The target is a carrier domain-containing protein from Paenibacillus.

Target sequence: MNKISTKRKEIFEVLSEYLMLSEGSNEETDFDKDKLDSFDKINLLIILEEYSDNEISIMDLFECKKIGDLCDLCF

Starting minibinder sequence: SALDLVDGEPPGEAIQRMAENLLEMAKEYVEYEREGDELRLKIVERLMRRNPGLIEELIEQKYGELTPEDREKAERYLKLIEFVRRMLN

Computed backbone of the complex, before any changes:
């Protein structure tokens, strides 16, 4: 099994749970950052940084439009 | 820094909300542990390990701007942090 594919699936599972994504959601699902308060955004950064070797900036988060973009930040 | 996300707020209110969120996470941790909800437990535990440091940093950065009342509250939040850290050990 590809380690990148396994890691990416785990990231999506965690994001789906934290963001309470609807059943049937996937990486093309829209990421609506405007529905998150400041603390949700802080916690989202904490979650993503668990899977990333690099620091993820606030600007990186704000540039995401889809869930797949959040996954991409970890690579 | 992640703390830039709260720069536009009165610091006492930001610290209080972060501490209140940490307390809610601690309650959720107990519930998820009892229920055996491994995914939610993993998520909340990660947040409980990282949020205390952010709260401490915010208190340290903004202490001089806090009212005496907010400083007293901050001292109580530091005790909450100690409790959360022991809970995770």
């Amino acid at each position: 099994m590809n380690k990148i594919s396994t890691k990416r699936k785990e990231i999506f599972e965690v994001l789906s749970e934290y963001l309470m994504l609807s059943e049937g959601s996937n990486e093309e699902t829209d990421f609506d950052k405007d529905k998150l308060d400041s603390f949700d955004k802080i916690n989202l950064l904490i979650i993503l940084e668990e899977y990333s070797d690099n620091e993820i900036s606030i600007m990186d988060l704000f540039e995401c439009k889809k869930i797949g973009d959040l996954c991409d930040l970890c690579f | 820094s992640a703390l830039d996300l709260v720069d536009g707020e009165p610091p006492g209110e930001a610290i209080q909300r972060m501490a209140e969120n940490l307390l809610e996470m601690a309650k959720e941790y107990v519930e998820y542990e009892r229920e055996g909800d491994e995914l939610r437990l993993k998520i909340v535990e990660r947040l409980m390990r990282r949020n205390p440091g952010l709260i401490e940093e915010l208190i340290e950065q903004k202490y001089g701007e806090l009212t005496p009342e907010d400083r007293e509250k901050a001292e109580r939040y530091l005790k909450l942090i100690e409790f959360v850290r022991r809970m995770l050990n």

All structures and binding effects described here are computed predictions, not measurements.

True or false: is the R50I variant predicted to bind less tightly than the starting design?

Prediction: True, far less tightly. Arg50, in the binder's third helix, rests against the target's Ile46, and with isoleucine there the binder has no reliably modelled position on the target. Despite the hydrophobic neighbour, a short, branched side chain seems a poor replacement for long, charged arginine. The starting design remains the baseline, the best design so far, on which each variant is built.

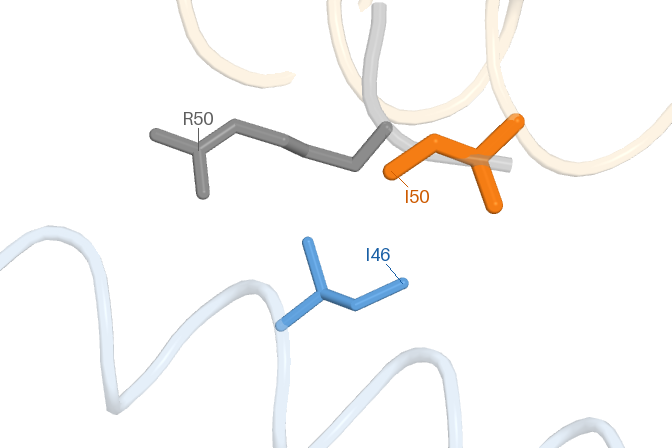
R50I beside target Ile46, with the old side chain in gray, the new one in orange and the target residue in blue. Only one of the repeated predictions is pictured each time, with dashes for its possible hydrogen bonds; only those that persist from model to model count as bonds in the text.

Should the V6L variant be classed as enhancing, reducing or neutral for predicted affinity?

Prediction: Strongly affinity-enhancing. Val6, in the binder's first helix, only grazes the target's Ser38 and Ile42, whereas leucine settles against target Phe39 and Ile42. The extra carbon probably lets it reach a hydrophobic surface that valine leaves poorly covered. V6L joins the baseline.

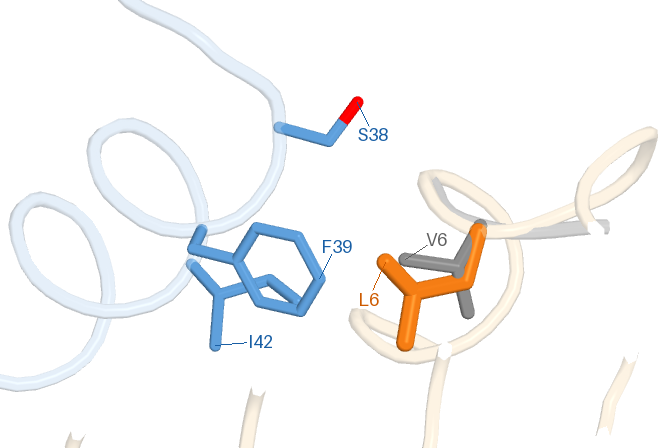
V6L with target Ser38, Phe39 and Ile42.

With R46H, would the binder be expected to hold the target more firmly?

Prediction: No, far less firmly. Arg46, in the binder's third helix, lies against the target's Glu50 and Tyr51, and the histidine variant yields no dependable complex. Histidine is shorter and mostly uncharged, so it likely lacks both the reach and the charge that suit arginine to a site beside glutamate.

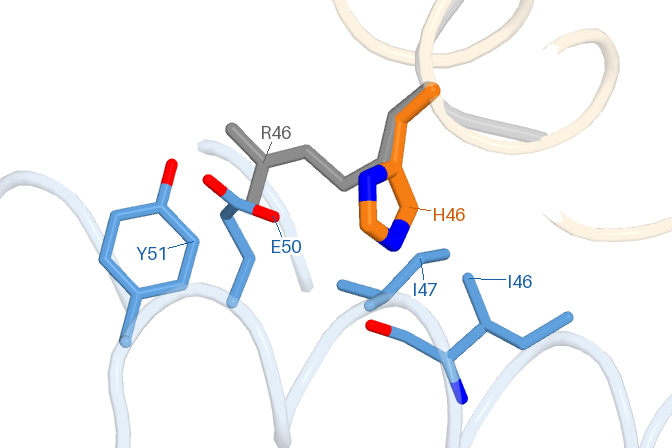
R46H overlaid on the baseline's pose, with target Ile46, Ile47, Glu50 and Tyr51.

Is the R17F variant worse than the baseline in modelled binding?

Prediction: Yes, worse. Arg17, in the binder's second helix, forms a salt bridge with the target's Asp37 and leans on its Phe39. Phenylalanine keeps the Phe39 contact but cannot pair with the acid. That loss apparently outweighs a hydrogen bond gained between binder Lys42 and target Tyr51.

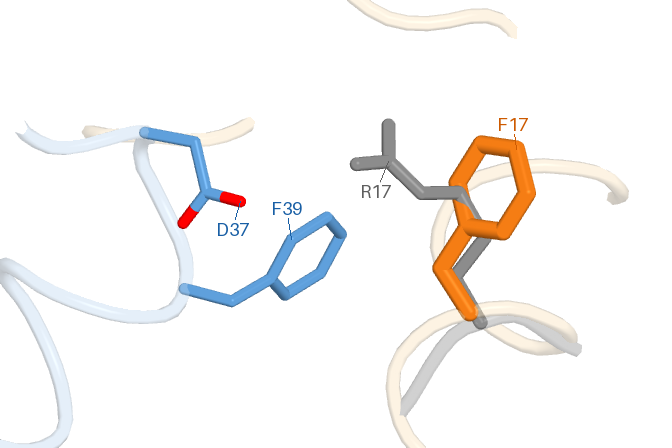
R17F with target Asp37 and Phe39.

True or false: does the A2M variant have weaker computed binding than the baseline?

Prediction: False; it binds more tightly. Ala2, in the binder's first helix, touches only the target's Ile42, while methionine also reaches Leu45 and Ile46 on the same target helix. Its long, flexible side chain plausibly buries more of this hydrophobic patch. Binder Glu9 also comes against target Phe39. A2M is carried forward alongside V6L.

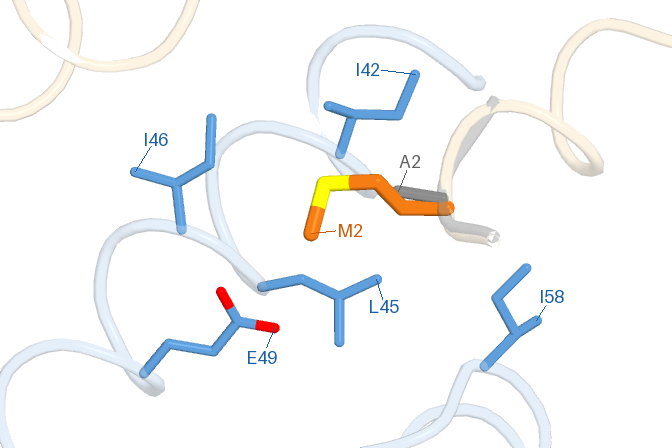
A2M with target Ile42, Leu45, Ile46, Glu49 and Ile58.

Is the R50V variant expected to enhance affinity, reduce it or leave it unchanged?

Prediction: It reduces affinity sharply. In this baseline, binder Arg50 both covers the target's Ile46 and forms a salt bridge with its Glu49. With valine, no convincing bound arrangement emerges. As with isoleucine, a short, branched hydrocarbon appears unable to stand in for arginine.

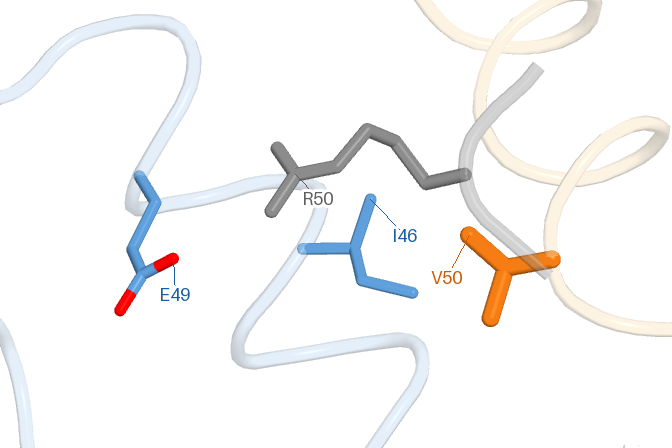
R50V with target Ile46 and Glu49.

Were I43M introduced, would the binder's predicted grip be firmer?

Prediction: No, much weaker. Ile43, in the binder's third helix, sits against the target's Val14 and Glu17. Methionine keeps Val14 but trades Glu17 for target Tyr18 and Ile47. Meanwhile, binder Glu9, Leu39 and Arg46 lose their packing against target Phe39, Glu17 and Ile46, respectively. The longer side chain may win its new contacts by disturbing the wider fit.

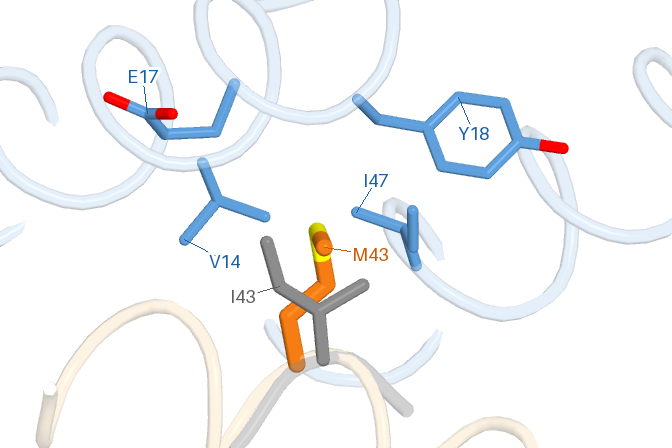
I43M with target Val14, Glu17, Tyr18 and Ile47.

Is the M25S variant predicted to be a worse binder than the baseline?

Prediction: Yes, far worse. Met25, in the binder's second helix, only brushes the target's Asn43, yet serine leaves the binder without a trustworthy placement. So slight a contact does not explain the loss. Methionine may support the binder's own fold, which small, polar serine would do poorly.

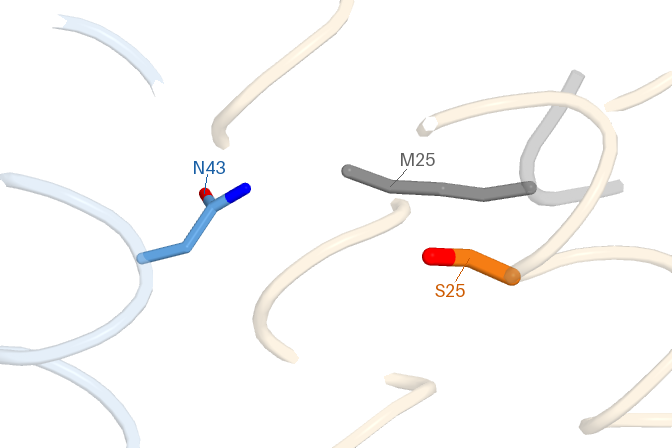
M25S with target Asn43.

True or false: is the L5M variant expected to bind less tightly than the baseline?

Prediction: True, much less tightly. Leu5, in the binder's first helix, nestles among the target's Lys41, Ile42, Ile58 and Phe62, and its backbone hydrogen-bonds to target Ser38. Methionine touches Ser38 but loses that bond and the Phe62 contact. Packing also lapses between binder Glu9 and target Phe39, and between binder Arg46 and target Ile46. This site seems to need leucine's shape as well as its hydrophobicity.

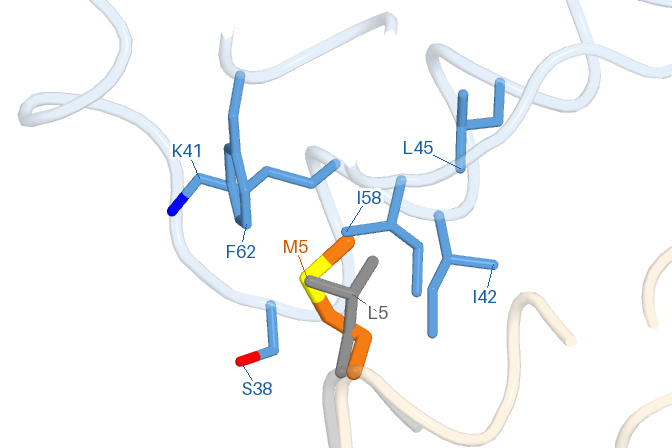
L5M with target Ser38, Lys41, Ile42, Ile58 and Phe62.

For computed affinity, does the L39Q variant count as enhancing, reducing or neutral?

Prediction: Strongly affinity-reducing. Leu39, in the binder's third helix, lies along the target's Glu13 and Glu17, and with glutamine the complex can no longer be modelled with confidence. Acidic neighbours do not always call for a polar partner: leucine probably rests on the hydrocarbon stems of these glutamates.

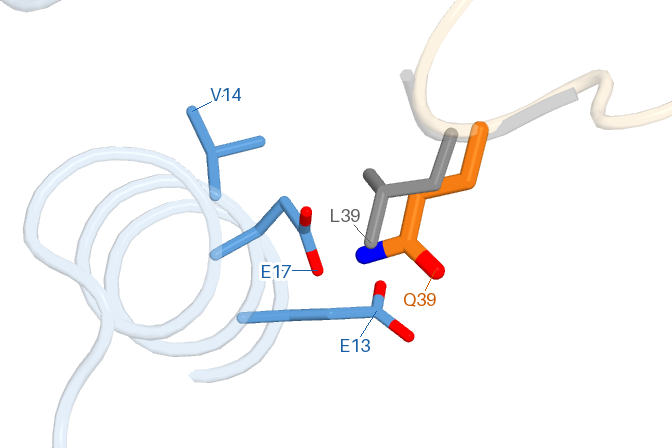
L39Q overlaid on the baseline's pose, with target Glu13, Val14 and Glu17.

Would L5W give the binder a firmer modelled hold on the target?

Prediction: No, a weaker one. Like binder Leu5, tryptophan makes the backbone hydrogen bond to target Ser38 and contacts target Lys41 and Ile58. It gives up the target's Ile42 and Phe62 for packing against Ser38 and Leu61, while binder Leu39 gains target Val14. The bulky ring likely cannot sit where leucine does.

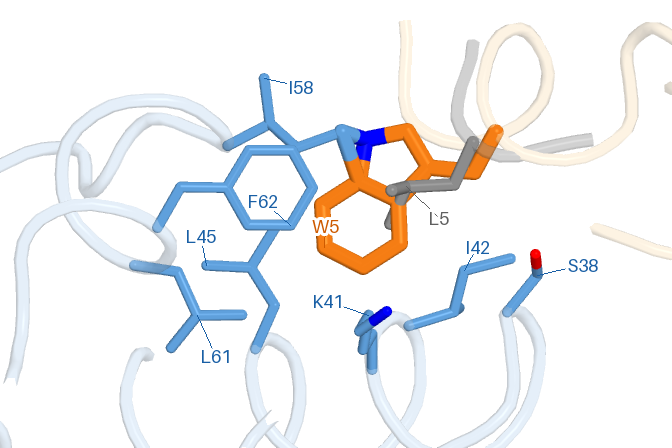
L5W with target Ser38, Lys41, Ile42, Ile58, Leu61 and Phe62.

Does the R50Q variant fall below the baseline in predicted binding?

Prediction: Yes, far below. Glutamine preserves binder Arg50's contact with target Ile46 but not its salt bridge to target Glu49. The target's Phe39 also changes binder partners, from Leu6, Glu9 and Arg17 to Asn21 and Met25. Arginine's length and charge may together steady the binder's position. The bridge alone is an incomplete explanation, since R50I fared badly against a baseline that lacked it.

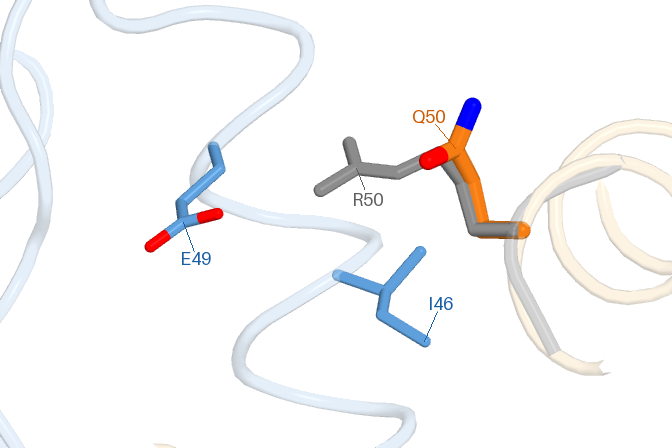
R50Q with target Ile46 and Glu49.

True or false: is modelled binding weaker for the E9Q variant than for the baseline?

Prediction: False; binding is roughly equal. Glu9, in a binder loop, touches the target's Phe39, and the similarly shaped glutamine does too, suggesting that charge matters little here. Binder Arg46 stops packing against target Ile46 at no evident cost. The substitution is not kept.

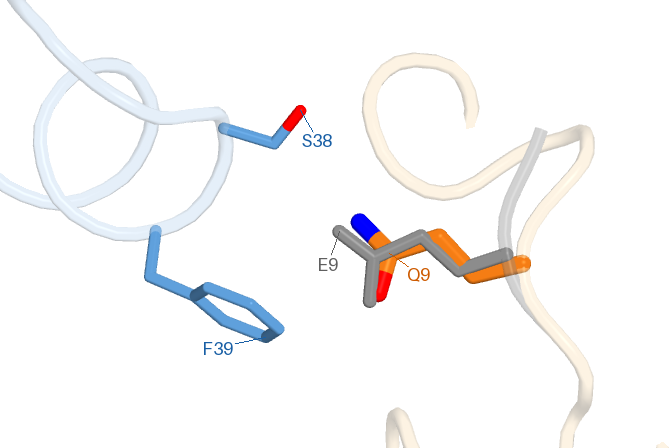
E9Q with target Ser38 and Phe39.

Which describes the M25T variant's expected effect on affinity: enhancing, reducing or neutral?

Prediction: Reducing, by a wide margin. Binder Met25 has only a glancing contact with target Asn43, but threonine, like serine, gives no reliable docked structure. The contacts again offer little explanation. Both replacements are small, polar and less suited to helices than methionine, which fits a structural role.

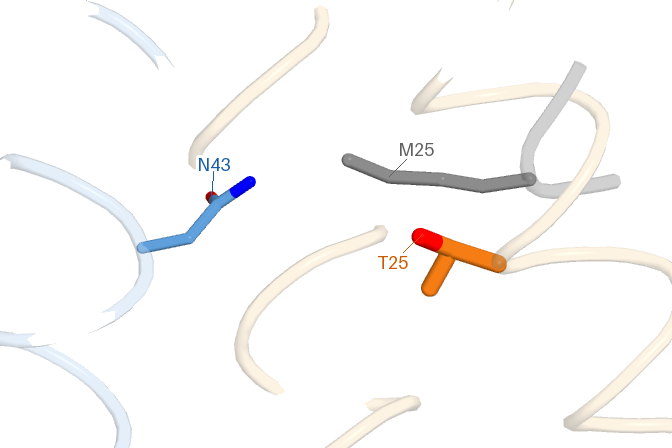
M25T with target Asn43.

Had D4L been made, would the binder be predicted to hold on more firmly?

Prediction: No, far less firmly. Asp4, in the binder's first helix, hardly reaches the target's Ile58. Leucine might seem a natural partner for isoleucine, but the variant's position on the target becomes uncertain. The contacts do not show why; aspartate may help stabilize the start of its helix.

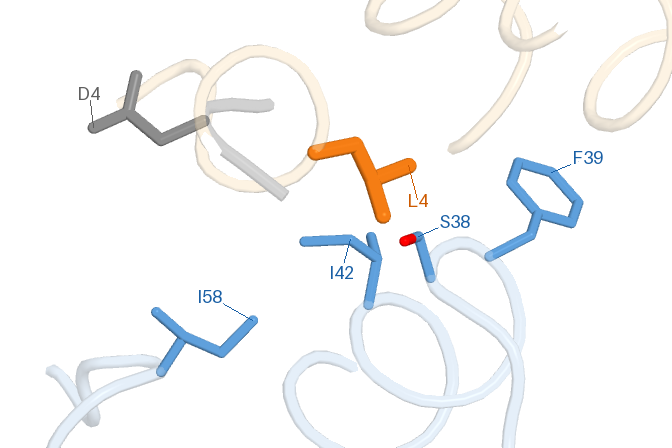
D4L with target Ser38, Phe39, Ile42 and Ile58.

Is the N21D variant expected to bind worse than the baseline?

Prediction: Yes, much worse. Asn21, in the binder's second helix, just skims the target's Phe39, and aspartate produces no credible bound model. The side chains are alike in size, so the likely cause is the new negative charge, which would be costly to shield from water near a hydrophobic ring.

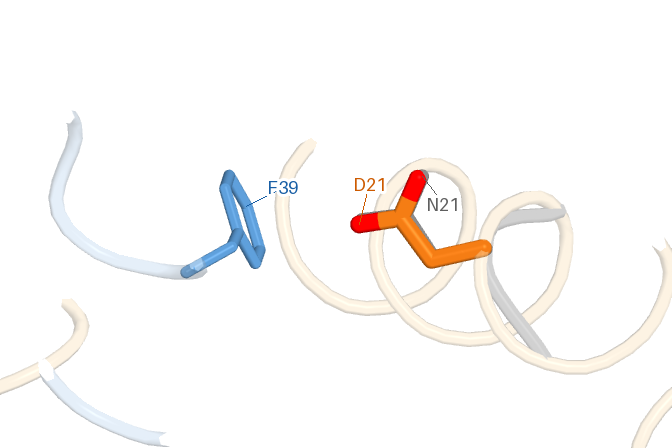
N21D overlaid on the baseline's pose, with target Phe39.

True or false: does the L6Y variant have lower predicted affinity than the baseline?

Prediction: True, far lower. Binder Leu6 lies against the target's Phe39 and Ile42, whereas tyrosine keeps Ile42 but meets Ser38 in place of Phe39. Binder Leu5 also loses target Phe62, and binder Glu9 loses target Phe39. If valine is too short for this site, tyrosine appears too bulky or too polar.

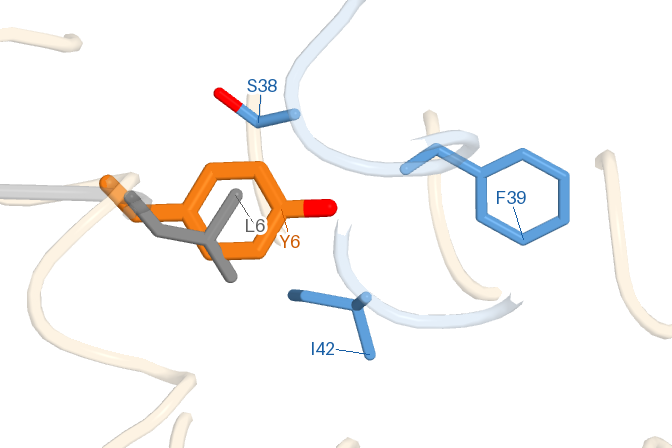
L6Y with target Ser38, Phe39 and Ile42.

Is the L39F variant enhancing, reducing or neutral for modelled affinity?

Prediction: Strongly affinity-reducing. Phenylalanine retains binder Leu39's contacts with the target's Glu13 and Glu17 and adds its Val14, while binder Arg46 loses its packing against target Ile46. These changes hardly explain the drop, since E9Q tolerates the same loss. The rigid ring may simply fit this surface less well.

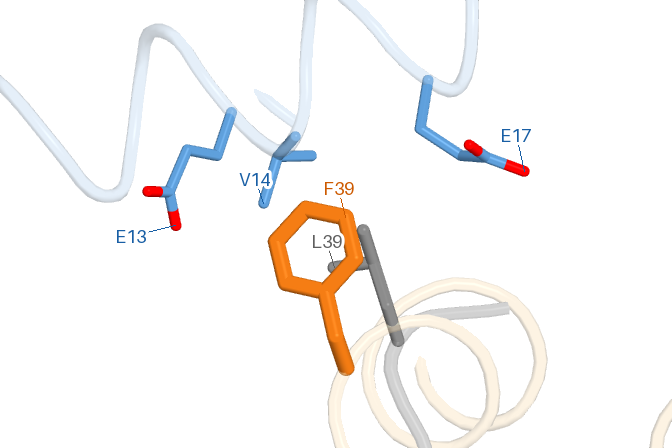
L39F with target Glu13, Val14 and Glu17.

With E28Q in place, would the binder's computed hold on the target be firmer?

Prediction: Yes, firmer. Neither Glu28, in the binder's second helix, nor the glutamine replacing it makes a lasting contact with the target, and binder Glu9 no longer rests on target Phe39. The contacts do not account for the gain, though removing a negative charge might ease repulsion from this acidic target. E28Q joins the baseline.

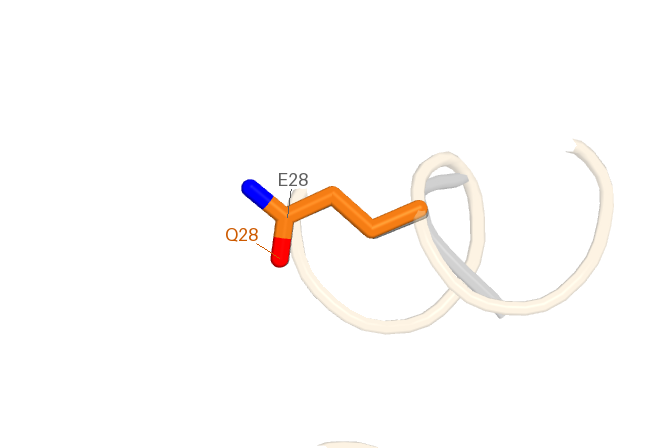
E28Q, with no target residue near enough to be drawn.

Which design is best overall?

It is A2M/V6L/E28Q, which has a confidently modelled interface and is predicted to bind far better than the starting design.

Final sequence: SMLDLLDGEPPGEAIQRMAENLLEMAKQYVEYEREGDELRLKIVERLMRRNPGLIEELIEQKYGELTPEDREKAERYLKLIEFVRRMLN

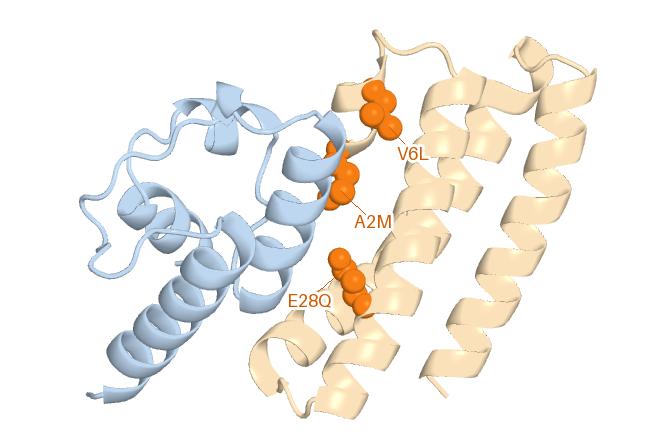
The final complex, with the target in pale blue, the binder in pale orange and the A2M/V6L/E28Q side chains as orange spheres.

What does this target want from a binder?

The predictions favor well-fitted hydrophobic side chains on the binder's first helix. Met2 spans the target's Ile42, Leu45 and Ile46; Leu5 sits among its Lys41, Ile42, Ile58 and Phe62; and Leu6 covers its Phe39 and Ile42. From the binder's second helix, Arg17 and Met18 also meet target Phe39, with Arg17 pairing with target Asp37.

On the binder's third helix, the favored design combines aliphatic side chains with positive charges. Leu39, Ile43 and Leu47 supply packing, while Arg40, Lys42, Arg46 and Arg50 form salt bridges with the target's Glu17, Glu10, Glu50 and Glu49, respectively. Binder Asn51 hydrogen-bonds to target Asn43. The roles of binder Met18, Arg40, Lys42, Leu47 and Asn51 rest on modelled contacts alone, as no variant changes them.

Among binder positions with little direct contact, the predictions favor keeping Asp4, Asn21 and Met25 and placing neutral glutamine at 28. They argue against replacing binder Arg17, Arg46 or Arg50, and against aromatic rings at binder positions 5, 6 and 39, methionine at 5 or 43, and glutamine at 39. A larger side chain seems to help where it reaches uncovered hydrophobic surface while preserving the contacts already in place.